# Side-chain replacements in a minibinder against an anti-sigma factor antagonist

The target was an anti-sigma factor antagonist from unclassified Syntrophobacteraceae.

Target sequence: MKINELKNDNVVILELEGRLDSSSLSDIESRLPGLIASGEQNILLDFSRLDYINSAGLRVLILAGKQLRKTGGRIVLCSMQEYIKEVFDISGFSNFFKILGSQSEALEAFR

Starting binder sequence: NNEEEKEELKKQIEEALKILKKLIKKVKDPREKIALALMANFLQQFIDDLDDDDDVDEDEIDVWEEILELTKKVIEKHIKKN

All structures and binding effects described here were predicted by computation, and none was measured.

## Mutant 1: Q45->W and F46->Y

Together, Q45->W and F46->Y in binder helix 2 were predicted to be strongly deleterious. Q45 had only grazed target S55, A56 and R59, whereas W45 lay against target R59 and L63. Neither residue at position 46 made steady contact. Farther away, binder A35 and L38 lost contact with target V87 and F93, respectively, suggesting that the added bulk shifted the helix. The starting design remained the current lead.

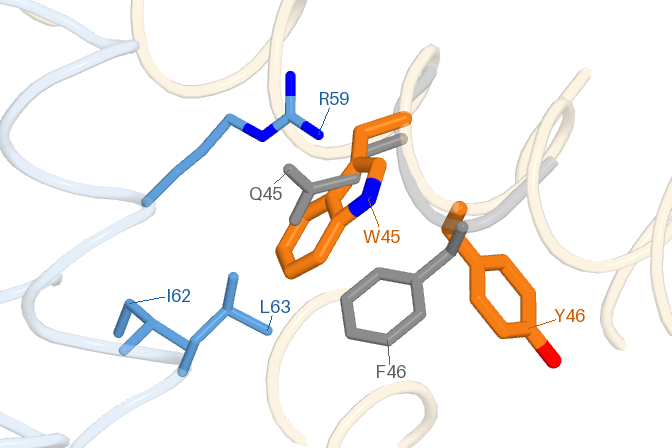
Q45->W and F46->Y near target R59, I62 and L63, with old side chains overlaid in gray, new ones in orange and target residues in blue. Only one of the repeated predictions is pictured each time, with dashes for its possible hydrogen bonds; the description keeps to bonds found in a majority of the models.

## Mutant 2: Q45->R and I67->P

The calculation strongly disfavored Q45->R in helix 2 combined with I67->P in helix 3. R45 rested on target A56, while P67 kept the isoleucine's contact with target F96 but lost F93. Proline may have distorted the helix, and arginine may have been repelled by target R59, but their effects could not be separated.

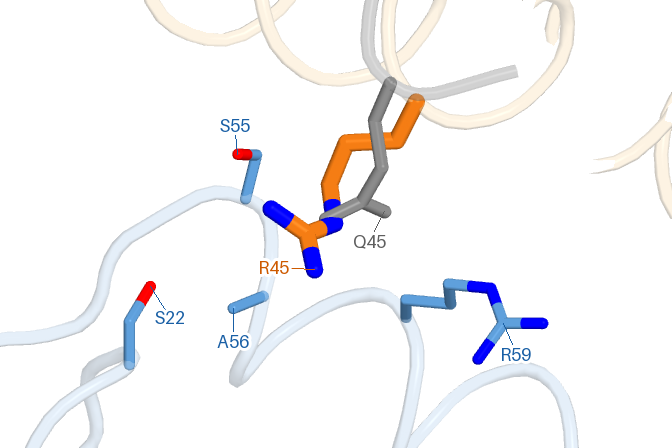
Q45->R beside target S22, S55, A56 and R59.

## Mutant 3: R31->L and D59->F

Pairing R31->L in helix 2 with D59->F in helix 3 was predicted to be neutral. L31 still touched target E86 but lacked the arginine's salt bridges to E82 and E86. F59 exchanged a salt bridge to target K70 for packing along L63, K66, Q67 and K70. Either the new packing offset the lost charge pairs, or those pairs contributed little.

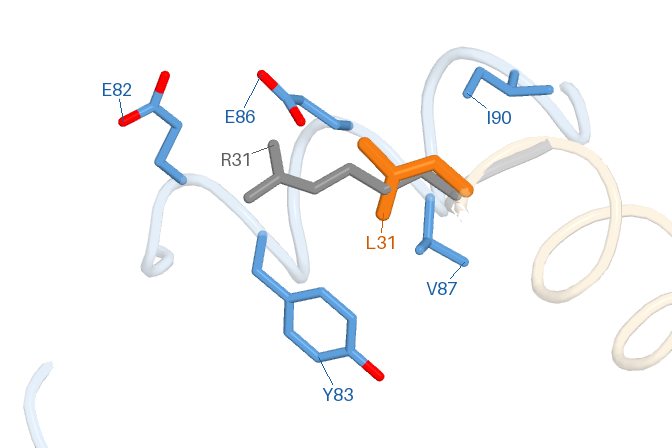
R31->L with target E82, Y83, E86, V87 and I90.

## Mutant 4: D49->Y and L70->R

The replacements D49->Y in helix 2 and L70->R in helix 3 were expected to hurt. Y49 gave up the salt bridge to target R59 and found no steady partner. Position 70 moved from target G92 and F93 to N95 and F96. Although some contacts formed elsewhere, binder L38 lost target L58 and binder F42 lost target I62, so the nonpolar center may have fitted less well.

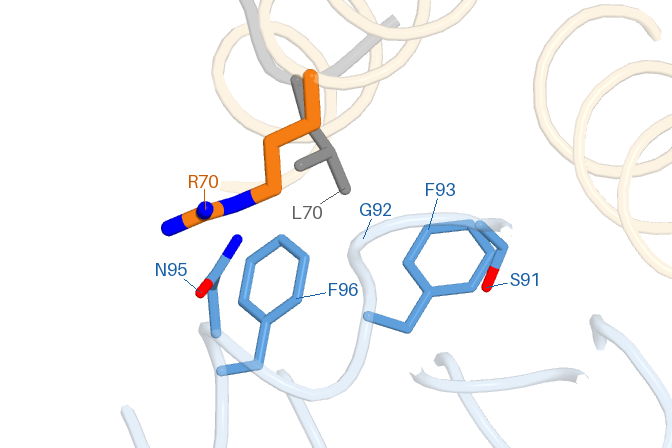
L70->R among target S91, G92, F93, N95 and F96.

## Mutant 5: R31->Q and M39->Q

With R31->Q and M39->Q, both in helix 2, the binder was inferior by the score. Q31 lost the salt bridges but hydrogen-bonded to the backbone of target Y83. M39 had touched target S91 and F93, whereas Q39 reached only F93. Since mutant 3 had tolerated losing R31, a polar amide against the target's aromatic ring seemed the likelier cause.

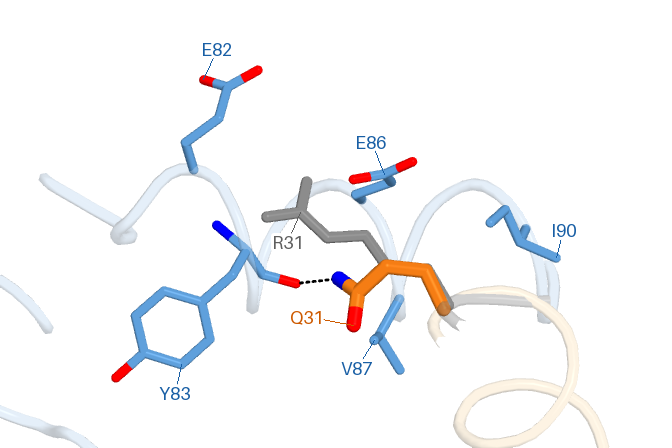
R31->Q with target E82, Y83, E86, V87 and I90.

## Mutant 6: Q45->E and L70->N

Combining Q45->E in helix 2 with L70->N in helix 3 was predicted to be beneficial. Where Q45 had hardly engaged the target, E45 lay against target S55 and hydrogen-bonded to it. N70 kept the leucine's contact with target G92, traded F93 for F96, and hydrogen-bonded to the backbone of S91.

Both side chains plausibly satisfied polar groups bordering the target's nonpolar patch, though neither was tested alone. This mutant became the current lead, and both replacements were carried forward.

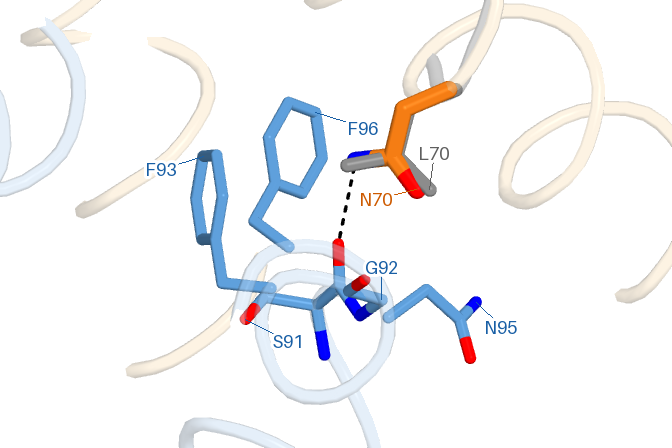
L70->N among target S91, G92, F93, N95 and F96.

## Mutant 7: D59->N

D59->N in helix 3 was expected to make no appreciable difference. The amide rested against target K66 and K70 without the aspartate's salt bridge to K70, and binder E60 lost its bridge to target R59. Such charge pairs may have added little because water competes for them.

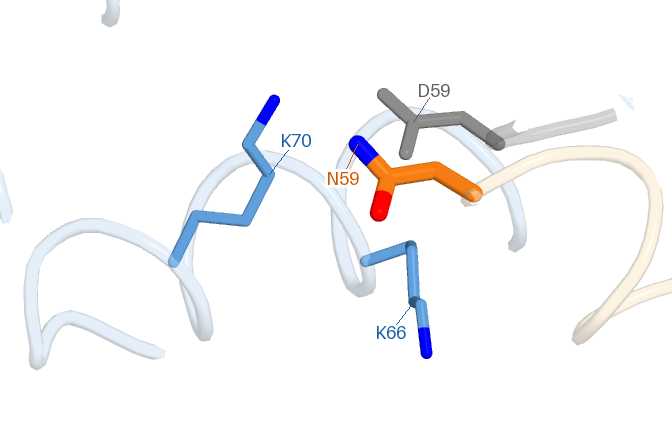
D59->N next to target K66 and K70.

## Mutant 8: D62->E

The helix 3 replacement D62->E was about level with the current lead by the score. The longer acid kept the salt bridge to target K66 but no longer packed against that lysine, suggesting that either length was acceptable.

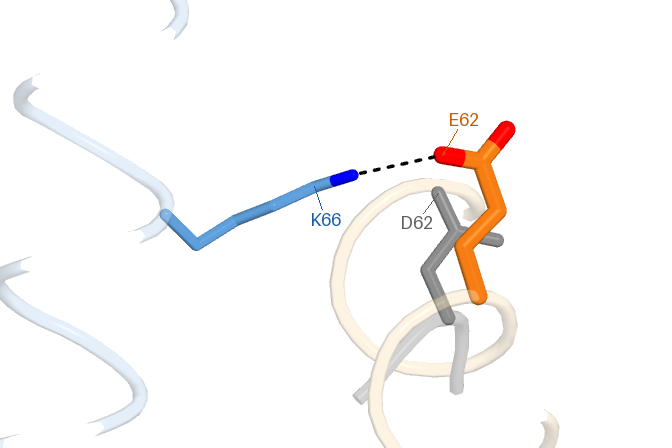
D62->E next to target K66.

## Mutant 9: N41->L and E66->F

N41->L in helix 2 with E66->F in helix 3 was expected to hurt greatly. Beforehand, N41 had just brushed target S55 and E66 had leaned on target F96. The mutant could not be placed reliably on the target, so no contacts could explain the result.

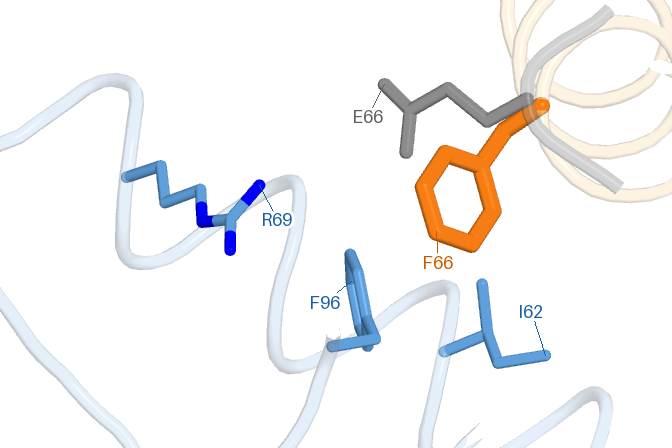
E66->F with target I62, R69 and F96.

## Mutant 10: L38->V and I67->V

The pair L38->V in helix 2 and I67->V in helix 3 was disfavored by the calculation. L38 had nestled among target N54, S55, L58 and F93, but V38 scarcely reached the surface, and binder R31 and I34 also lost contacts. V67 retained target F93 and F96. The loss therefore probably arose at position 38, where valine's shorter branch seemed unable to fill the space.

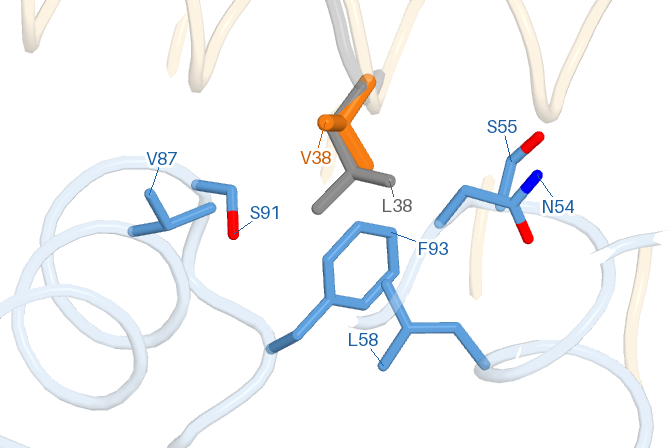
L38->V amid target N54, S55, L58, V87, S91 and F93.

## Mutant 11: N41->S and V74->L

N41->S in helix 2 plus V74->L in helix 3 was predicted to be deleterious. Before and after, position 41 only skimmed target S55, as position 74 did target I90 and S91, so local contacts explained little. Elsewhere, binder R31, A35 and M39 lost contacts with target E82, V87 and S91, respectively, perhaps through a shift of helix 2.

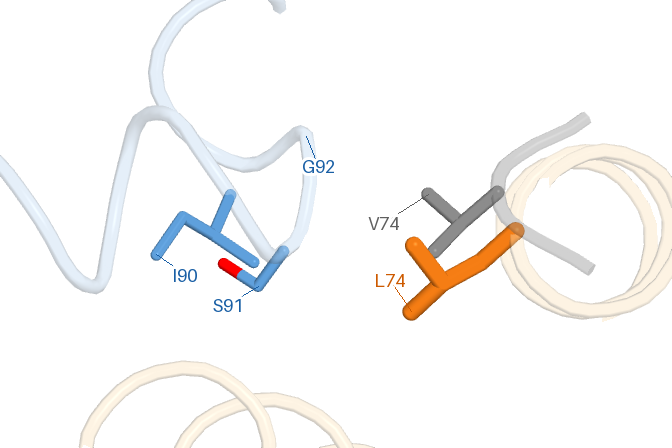
V74->L near target I90, S91 and G92.

## Mutant 12: E60->N

The calculation neither favored nor disfavored E60->N in helix 3. The salt bridge to target R59 disappeared, leaving N60 only glancing contact with target L63 and K66. As in mutant 7, that bridge appeared dispensable.

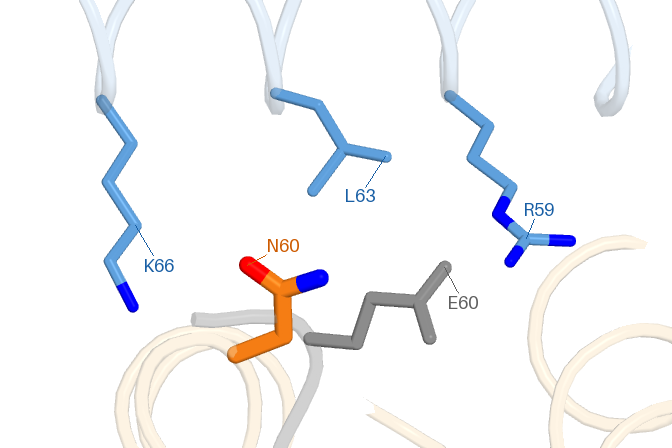
E60->N near target R59, L63 and K66.

## Mutant 13: F42->L and I67->F

F42->L in helix 2 together with I67->F in helix 3 was predicted to be neutral. L42 kept target S55, R59 and F93 but lost L58 and I62, while F67 touched target F93 and F96 as isoleucine had. The larger F67, or a new hydrogen bond from binder E45 to the backbone of target A56, may have compensated. Mutant 6 remained the current lead.

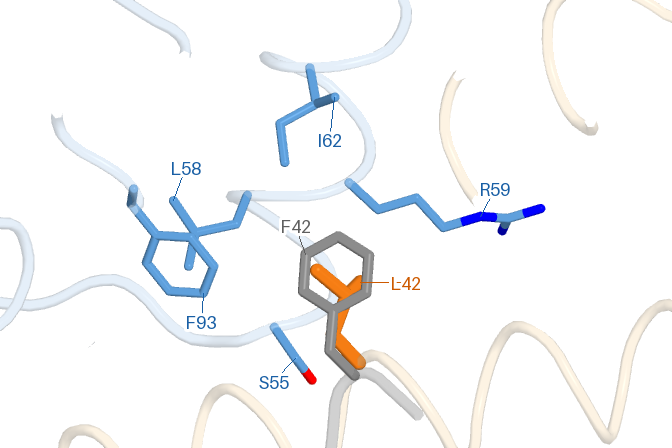
F42->L amid target S55, L58, R59, I62 and F93.

## Mutant 14: F42->M

The single replacement F42->M in helix 2 was superior by the score. M42 preserved the ring's contacts with target S55, L58, R59 and F93. It gave up target I62, which binder I67 now reached, and binder E66 gained a salt bridge to target R69. Flexible methionine may have filled the site while letting helix 3 settle more closely. This mutant became the current lead.

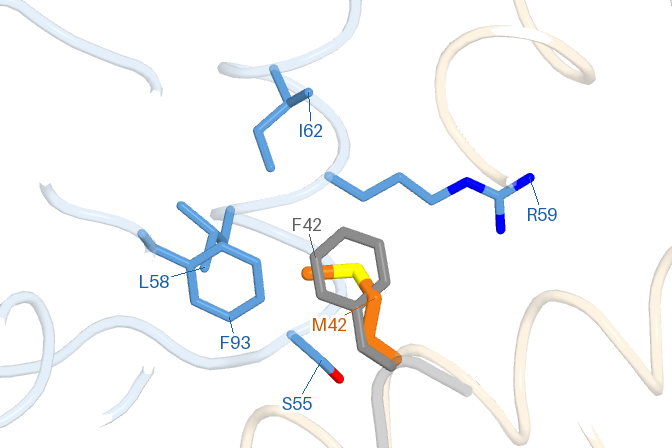
F42->M amid target S55, L58, R59, I62 and F93.

## Mutant 15: D49->Q

D49->Q in helix 2 was expected neither to help nor to hurt. Q49 lost the salt bridge to target R59 and made no lasting contact. This suggested that mutant 4 had suffered from its tyrosine or its arginine more than from losing this bridge.

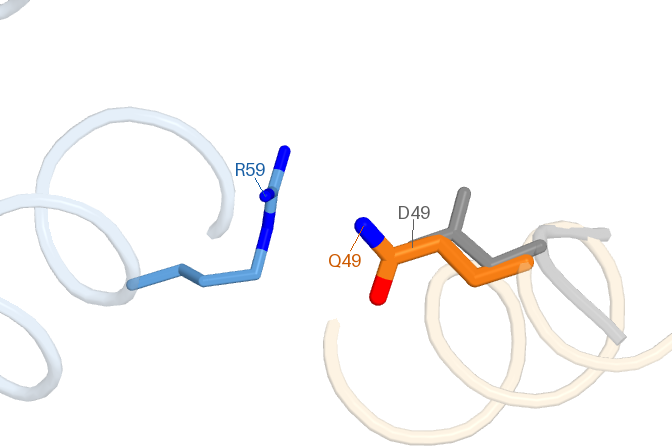
D49->Q next to target R59.

## Mutant 16: D59->N

Repeated with M42 present, D59->N in helix 3 was predicted to be neutral. The aspartate's packing and salt bridge gave way to a hydrogen bond with target K70, and binder E66 gained a bridge to target K66. These polar partners seemed interchangeable, and the replacement was not kept.

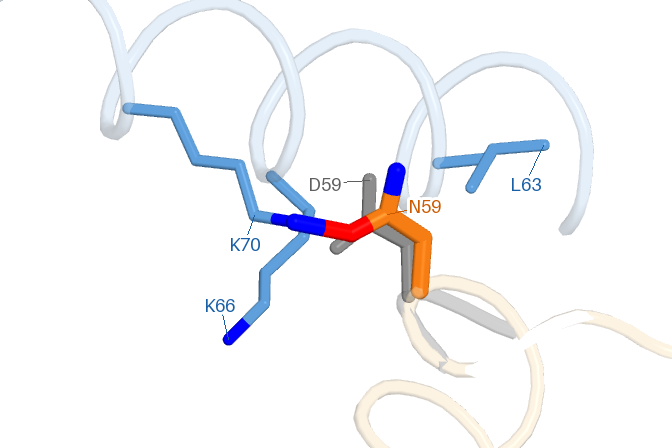
D59->N near target L63, K66 and K70.

## The final design

Mutant 14, carrying F42->M, Q45->E and L70->N, was the best design overall. It was favored over the start, and its interface was predicted with confidence.

Final binder sequence: NNEEEKEELKKQIEEALKILKKLIKKVKDPREKIALALMANMLQEFIDDLDDDDDVDEDEIDVWEEILENTKKVIEKHIKKN

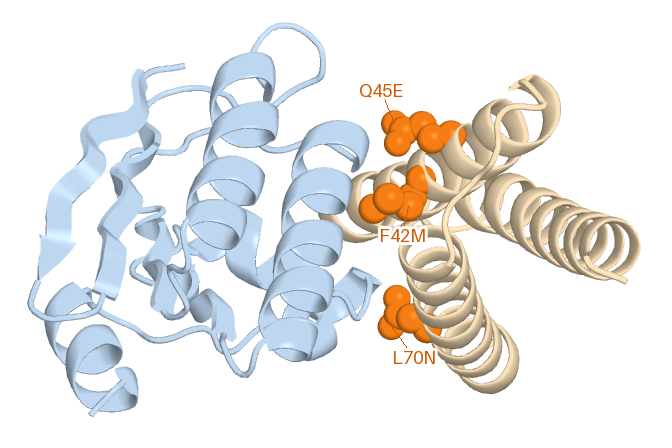
The final complex, with the target in pale blue, the binder in pale orange and the side chains from F42->M, Q45->E and L70->N as orange spheres.

## What this target wanted from a binder

The predictions favored a nonpolar center, with binder A35, L38, M39, M42, V63 and I67 covering target L58, I62, V87, I90, F93 and F96. Methionine was preferred to phenylalanine at position 42, the only gain traced to a single replacement. Position 38 appeared to need leucine's reach, and position 39 a nonpolar side chain.

At the border, the predictions favored binder E45 and N70 as a pair, hydrogen-bonding to target S55 and the S91 backbone. The salt-bridging binder positions 31, 49, 59, 60 and 62 each tolerated at least one replacement.

The features to avoid, all inferred from paired replacements, were bulk or positive charge at binder position 45, proline at 67, a shorter side chain at 38 and an amide at 39. The calculation also disfavored Y49 with R70, S41 with L74 and, strongly, L41 with F66.